# Designing a minibinder against an RNA polymerase alpha C-terminal domain protein

The target is the RNA polymerase alpha subunit C-terminal domain-containing protein from Pedobacter frigiditerrae.

Target sequence: MEDYLIEDIKEFQVRTKNSLIMIGITHISNLACLSPRDLRFIYGIGKKGRKTILEFCLKNGIQLSEKDYYLDV

Starting binder: SENEIRFRLYSNFFKTLKPLVRKRLKKLGLTEKESPDTLATVAGETWKDDFGVDDKDYKEFKEFFKKAVEKVGNSLDKVQQNLFDVFMSQ

Backbone model:
Amino acid sequence: MEDYLIEDIKEFQVRTKNSLIMIGITHISNLACLSPRDLRFIYGIGKKGRKTILEFCLKNGIQLSEKDYYLDV
Amino acid sequence: SENEIRFRLYSNFFKTLKPLVRKRLKKLGLTEKESPDTLATVAGETWKDDFGVDDKDYKEFKEFFKKAVEKVGNSLDKVQQNLFDVFMSQ
Repeated sequence: MEDYLIEDIKEFQVRTKNSLIMIGITHISNLACLSPRDLRFIYGIGKKGRKTILEFCLKNGIQLSEKDYYLDV
Repeated sequence: SENEIRFRLYSNFFKTLKPLVRKRLKKLGLTEKESPDTLATVAGETWKDDFGVDDKDYKEFKEFFKKAVEKVGNSLDKVQQNLFDVFMSQ
């Protein structure tokens, strides 16, 4: 699977792309660095944006991180 | 790397959240010197409204925020620093 640029993902809204790129997620492989809970803390990505990201990851076999450090407090 | 991305994520999150919480407090006629429950409620509702999370998500964050206020006091700067440090110490 090619490691596409986030900016080239047609499924993502422009706001979603920009928000991901701002935190250093520039390629789809970088999505594996985020846990599902991390997505709730990205400014500019709302409920629709999170759903789109999760569906994209499922479709393309990208497994999100299982580390949810902040919730183990 | 994962740590670098999570650092940017939570740095940006708290940098964005703090002024929004302050704006909401001012709009409500409140200050940072409110009870832990009040500050956590305002912060949780700010996160819910401005980041588009649902009620289940906000409840978890609200309790986390309340515990931070109880631990370090009524300073949003100190609370935010405590929460950031906890998130990044893992």

All structures and binding effects here are computed predictions that only experiments could confirm.

## Binder helices and the loop between helices 2 and 3

Q: The binder's Phe64, in helix 3, rests against the target's Val73. How does F64L compare with the starting design?

A: The mutant ranks better and becomes the incumbent, the design that the next replacement is made in and judged against. Leu64 keeps the contact with Val73 and also reaches the target's Leu71. A branched aliphatic side chain may fit this hydrophobic tail more comfortably than a flat ring.

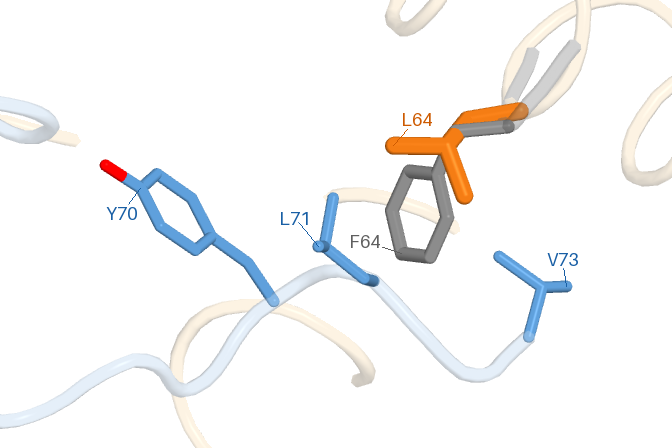
F64L near the target's Tyr70, Leu71 and Val73, with the old side chain in gray, the new one in orange and target residues in blue. The close-ups each come from a single predicted structure, whose polar contacts are dashed; only those that persist from model to model count as bonds in the text.

Q: In the loop after binder helix 2, Gly52 hydrogen-bonds through its backbone to the target's Arg50. What does G52D do?

A: It ranks better, so the incumbent now carries both F64L and G52D. Asp52 keeps the bond to Arg50, lies against the target's Gly46 and Lys47, and hydrogen-bonds to the Lys47 backbone. Glycine has no side chain to offer here, whereas a short carboxylate can accept a backbone hydrogen bond and probably suits the positive surroundings.

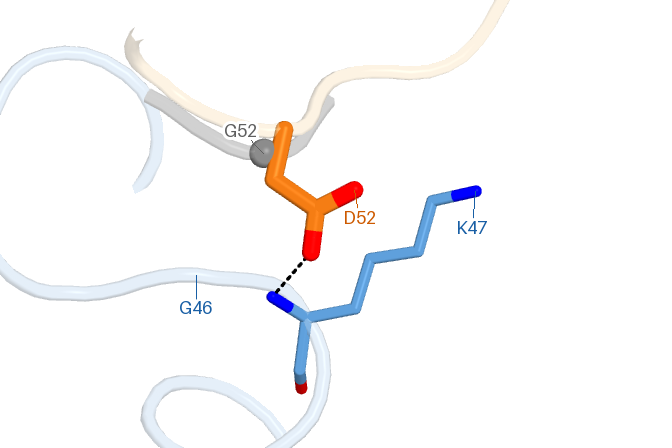
G52D beside the target's Gly46 and Lys47.

Q: Tyr10, in binder helix 1, touches the target's Asp38 and Phe41 and hydrogen-bonds to Asp38. What happens when Y10F removes its hydroxyl?

A: The ranking is about the same, and Tyr10 stays. Phe10 loses Asp38 but contacts the target's Phe41 and Tyr69. The hydrogen bond appears dispensable.

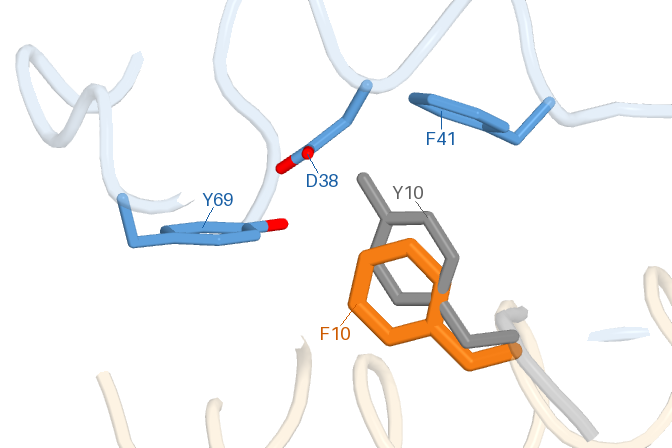
Y10F with the target's Asp38, Phe41 and Tyr69.

Q: Phe51, in binder helix 2, lies across the target's Phe41, Ile42 and Tyr43, while its backbone bonds to Arg50. How does F51L fare?

A: This mutant ranks worse and is set aside. Leu51 keeps the other contacts but no longer reaches Ile42. Next door, the binder's Asp52 loses its contact with Gly46 and its bond to the Lys47 backbone. Leucine probably covers too little of this surface, even though the binder's Phe13 and Asp50 now touch Tyr43.

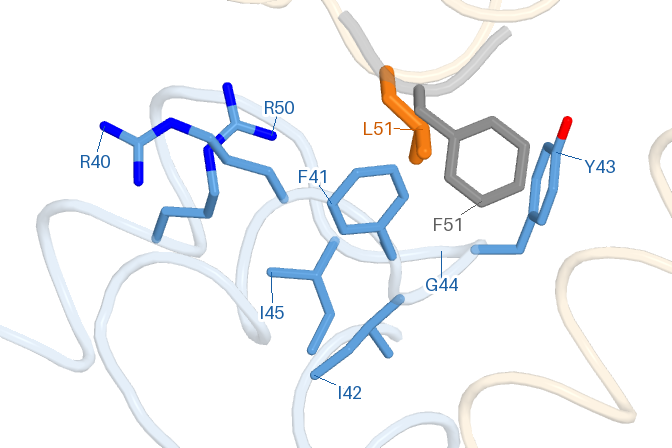
F51L against the target's Arg40 to Ile45 and Arg50.

## Along binder helices 1 and 3

Q: The binder's Arg8, in helix 1, leans on the target's Ile23. What follows from R8K?

A: Little changes in the ranking, and the incumbent stands. Lys8 also leans on Ile23, presumably because both residues have a long hydrocarbon stem.

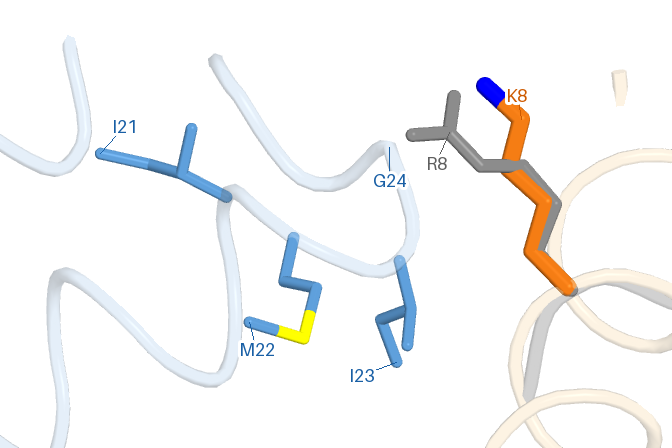
R8K beside the target's Ile21, Met22, Ile23 and Gly24.

Q: In the incumbent, the binder's Leu64 has settled against the target's Tyr70 and Leu71. Where does L64M rank?

A: About level, so leucine stays. Met64 touches only Leu71. Both leucine and methionine reach that residue, unlike the original phenylalanine, which suggests that this site suits a medium-sized, nonaromatic hydrophobe.

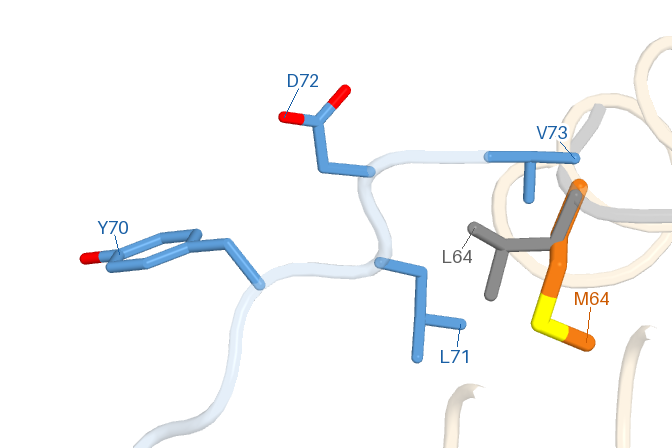
L64M with the target's Tyr70, Leu71, Asp72 and Val73.

Q: Glu60, in binder helix 3, forms a salt bridge with the target's Arg37. E60D keeps the charge on a shorter side chain. What is the result?

A: The mutant ranks about the same and is not adopted. Asp60 hardly reaches Arg37. Elsewhere, the binder's Arg6 loses its salt bridge to the target's Asp38, and the binder's Tyr10 leaves Phe41. These bridges seem to add little, perhaps because water competes for the charged groups.

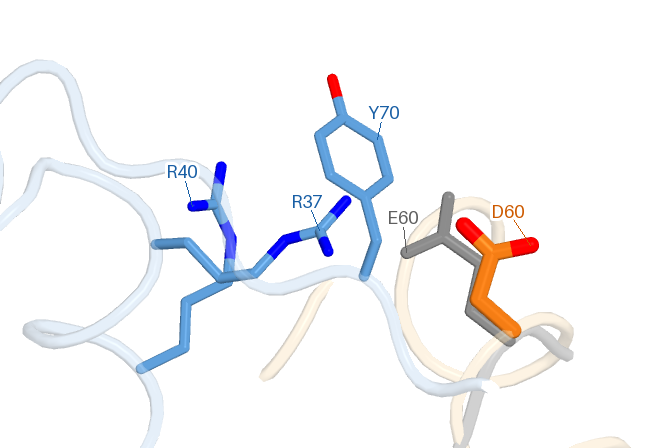
E60D near the target's Arg37, Arg40 and Tyr70.

Q: One turn of binder helix 3 also holds Phe61, which sits against the target's Phe41. What comes of F61K?

A: It ranks worse, and Phe61 is retained. Lys61 still touches Phe41, but the binder shifts, and its Trp47 loses hold of the target's Arg40 and Phe41. New polar contacts, including a salt bridge from the binder's Asp54 to Arg40, do not compensate. A charged side chain probably disrupts the aromatic cluster around Phe41.

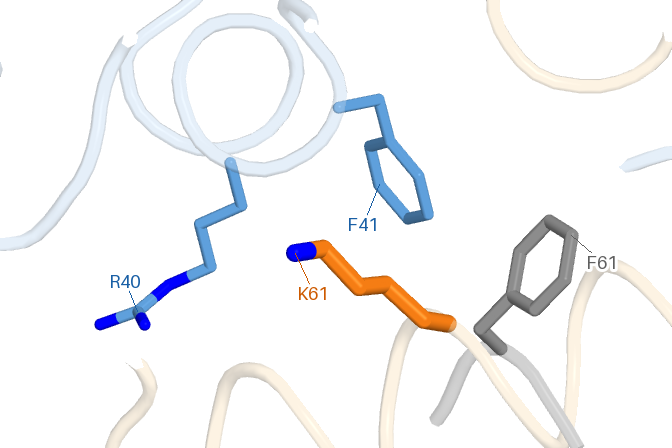
F61K with the target's Arg40 and Phe41, the old binder laid onto the new pose.

Q: At the start of binder helix 1, Glu2 touches the target's Cys33. What if E2K reverses its charge?

A: The ranking holds roughly steady, and Glu2 remains. Lys2 keeps the Cys33 contact and hydrogen-bonds to the target's Ser65. The sign of the charge seems unimportant here.

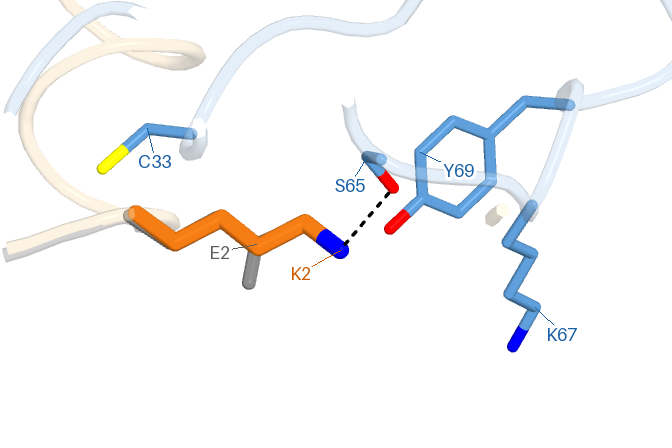
E2K near the target's Cys33, Ser65, Lys67 and Tyr69.

Q: And E2T, which puts a short, neutral side chain in place of the glutamate touching the target's Cys33?

A: It ranks alongside the incumbent without displacing it. Thr2 still reaches Cys33, so this contact apparently needs neither length nor charge.

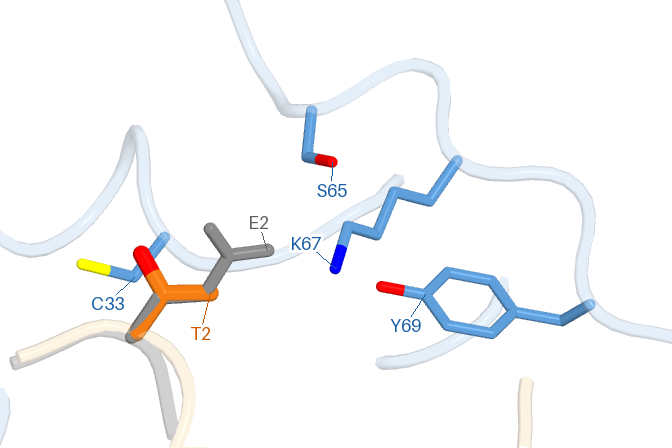
E2T with the target's Cys33, Ser65, Lys67 and Tyr69.

Q: Y10D exchanges the binder's Tyr10, which meets the target's Asp38 and Phe41, for a small acid. How does it rank?

A: About the same, leaving the incumbent unchanged. Asp10 makes no lasting contact with the target, while the binder's Phe87 picks up the target's Leu71. Together with Y10F, this suggests that neither the hydroxyl nor the ring is essential, however well placed they look.

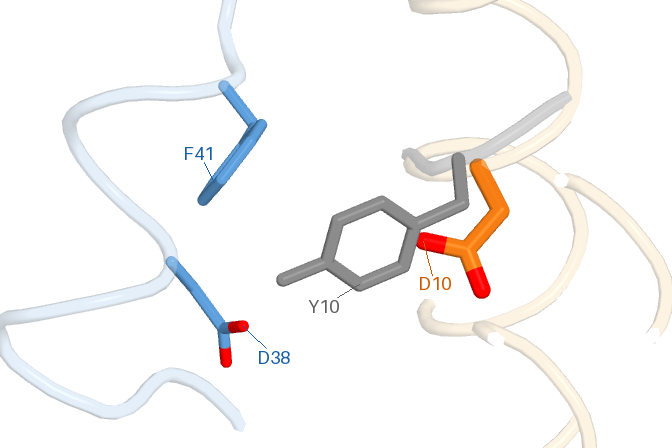
Y10D near the target's Asp38 and Phe41.

## From the target's Tyr43 to Cys33

Q: The binder's Phe51 spans the target's Phe41, Ile42 and Tyr43 and has a backbone bond to Arg50. What does the polar replacement F51Q bring?

A: A worse ranking, so Phe51 stays. Gln51 touches only Tyr43. The binder's Trp47 also lets go of the target's Arg40, and the binder's Asp52 loses its bond to the Lys47 backbone. Leucine and glutamine both lose Ile42 and unsettle Asp52, so the ring likely both covers the surface and positions its neighbours.

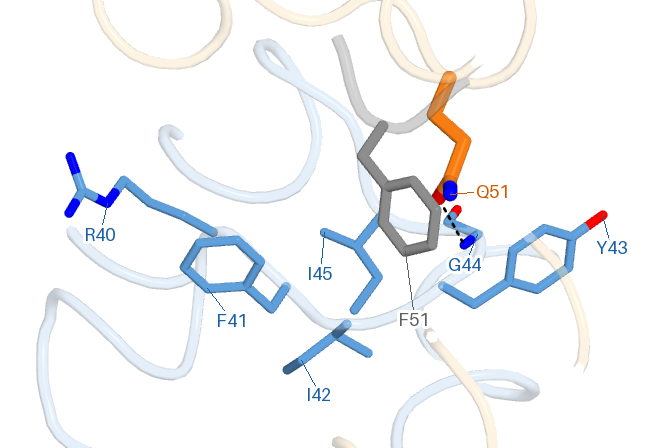
F51Q against the target's Arg40 to Ile45.

Q: Leu9, in binder helix 1, sits among the target's Ile23, Asp38, Phe41 and Ile42. How does the larger side chain of L9F do?

A: The mutant ranks far worse and is dropped. Phe9 keeps all those partners and even adds the target's Leu34. However, the binder's Ile5 comes away from the target's Gly24 and Ile25, and the binder's Tyr10 from Phe41. The ring probably overfills the pocket and pries helix 1 loose, a reminder that one residue can gain contacts at its neighbours' expense.

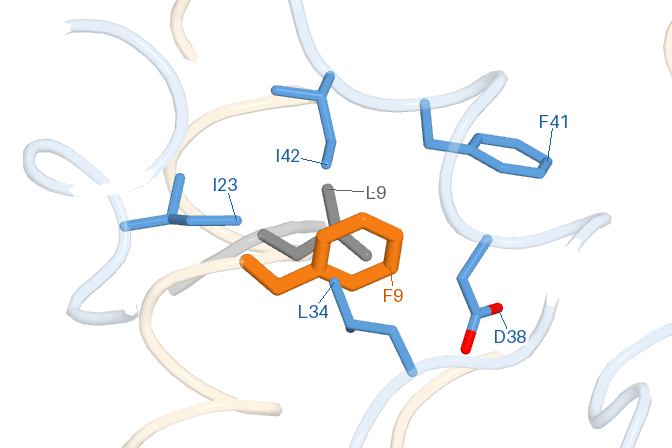
L9F among the target's Ile23, Leu34, Asp38, Phe41 and Ile42.

Q: The binder's Glu2 lies beside the target's Cys33. What does a hydrophobic replacement, E2I, do there?

A: It ranks about even with the incumbent and is not kept. Ile2 touches Cys33 too, but the site may be too exposed to reward a greasy side chain.

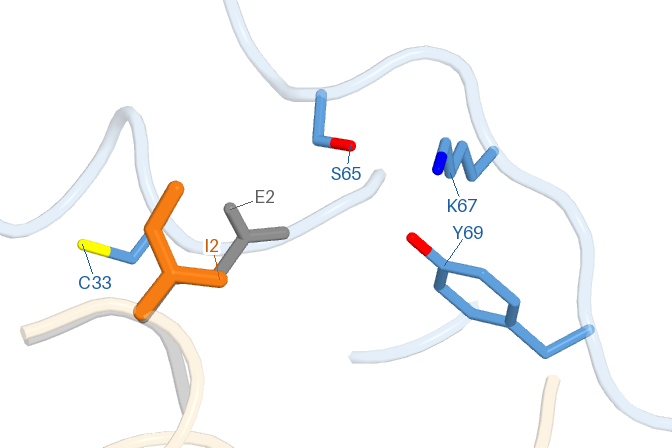
E2I beside the target's Cys33, Ser65, Lys67 and Tyr69.

Q: Arg6, in binder helix 1, forms a salt bridge with the target's Asp38. How does R6H compare?

A: The two rank much alike, and arginine stays. His6 hydrogen-bonds to Asp38 and to the backbone of the target's Cys33, and the binder's Phe87 gains a contact with Leu71. The new bonds may substitute for the bridge, or the bridge may simply matter little, as E60D suggests.

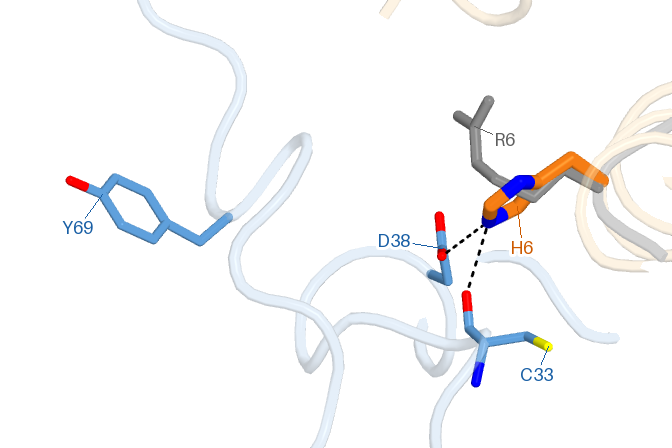
R6H with the target's Cys33, Asp38 and Tyr69.

Q: E2Q turns the binder's Glu2, in contact with the target's Cys33, into its neutral amide. What is the effect?

A: The ranking is essentially unchanged, as is the incumbent. Gln2 keeps the contact and adds hydrogen bonds to the target's Ser65 and Cys33 backbone. Such bonds at an edge may merely replace bonds to water.

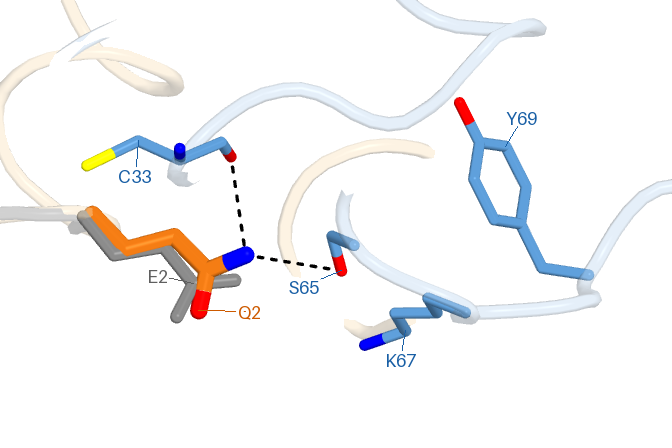
E2Q near the target's Cys33, Ser65, Lys67 and Tyr69.

## Facing the target's Arg40 and Phe41

Q: Trp47, in binder helix 2, lies against the target's Arg40 and Phe41 and hydrogen-bonds to the Arg40 backbone. Where does W47E rank?

A: Far worse, and the tryptophan is retained. Glu47 only grazes Phe41 and does not pair with Arg40, despite their opposite charges. The binder's Phe51 loses its backbone bond to the target's Arg50, and the binder's Phe87 leaves Phe41. The indole probably anchors this region by combining a broad nonpolar face with a hydrogen-bond donor, and glutamate offers neither.

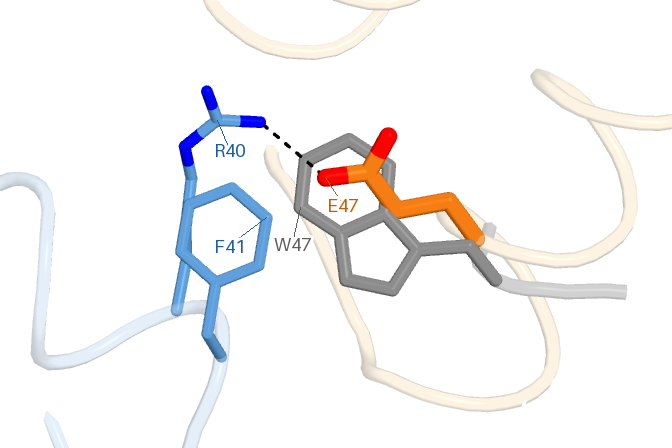
W47E with the target's Arg40 and Phe41.

Q: The binder's loop residue Val53 only brushes the target's Arg40, Lys47 and Arg50. What happens with V53W?

A: This mutant ranks worse, so valine stays. Trp53 bonds to the Arg40 backbone and touches the target's Phe41. Meanwhile, the binder's Trp47 loses its packing against Arg40 and Phe41 and instead meets the target's Tyr43, and the binder's Asp52 leaves Gly46. The new indole appears to compete for a site that is already well filled.

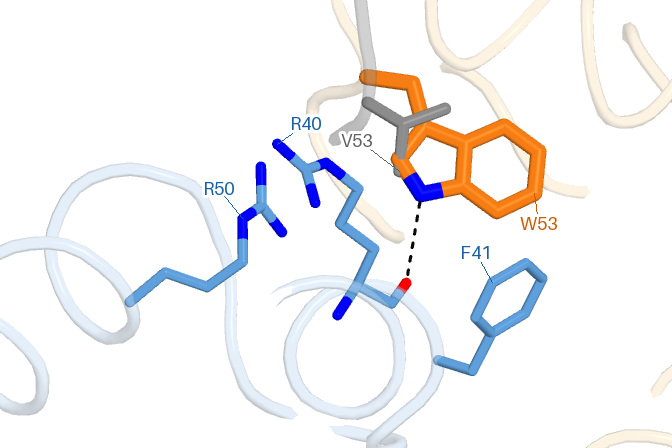
V53W near the target's Arg40, Phe41 and Arg50.

## The whole interface

The best design carries F64L and G52D. It ranks better than the starting binder, and its interface is predicted with confidence.

Final binder: SENEIRFRLYSNFFKTLKPLVRKRLKKLGLTEKESPDTLATVAGETWKDDFDVDDKDYKEFKELFKKAVEKVGNSLDKVQQNLFDVFMSQ

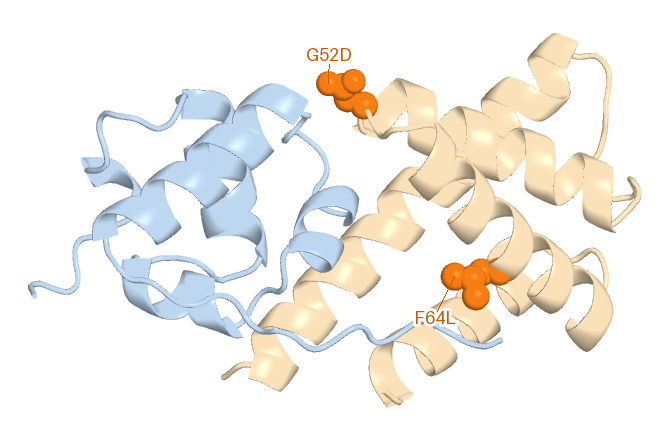
The final complex, with the target in pale blue, the binder in pale orange and the side chains changed by F64L and G52D as orange spheres.

The predictions favor a binder that wraps hydrophobic side chains around the target's Phe41. Binder Trp47 covers Arg40 and Phe41 while bonding to the Arg40 backbone, Phe51 spans Phe41 to Tyr43, and Phe61 adds another ring against Phe41. The pocket between the target's Ile23 and Ile42 suits a leucine-sized side chain at binder position 9.

At the edges, the predictions favor aspartate at binder position 52, bonding to the target's Lys47 backbone, and leucine or methionine at position 64, against the target's Leu71. Binder positions 2, 6, 8, 10 and 60 tolerate the replacements tried, and trading polar contacts there makes little computed difference.

The changes to avoid, by these predictions, are a charge at binder position 47 or 61, a smaller or polar side chain at 51, and a bulky ring at 9 or 53, where it seems to push established contacts aside.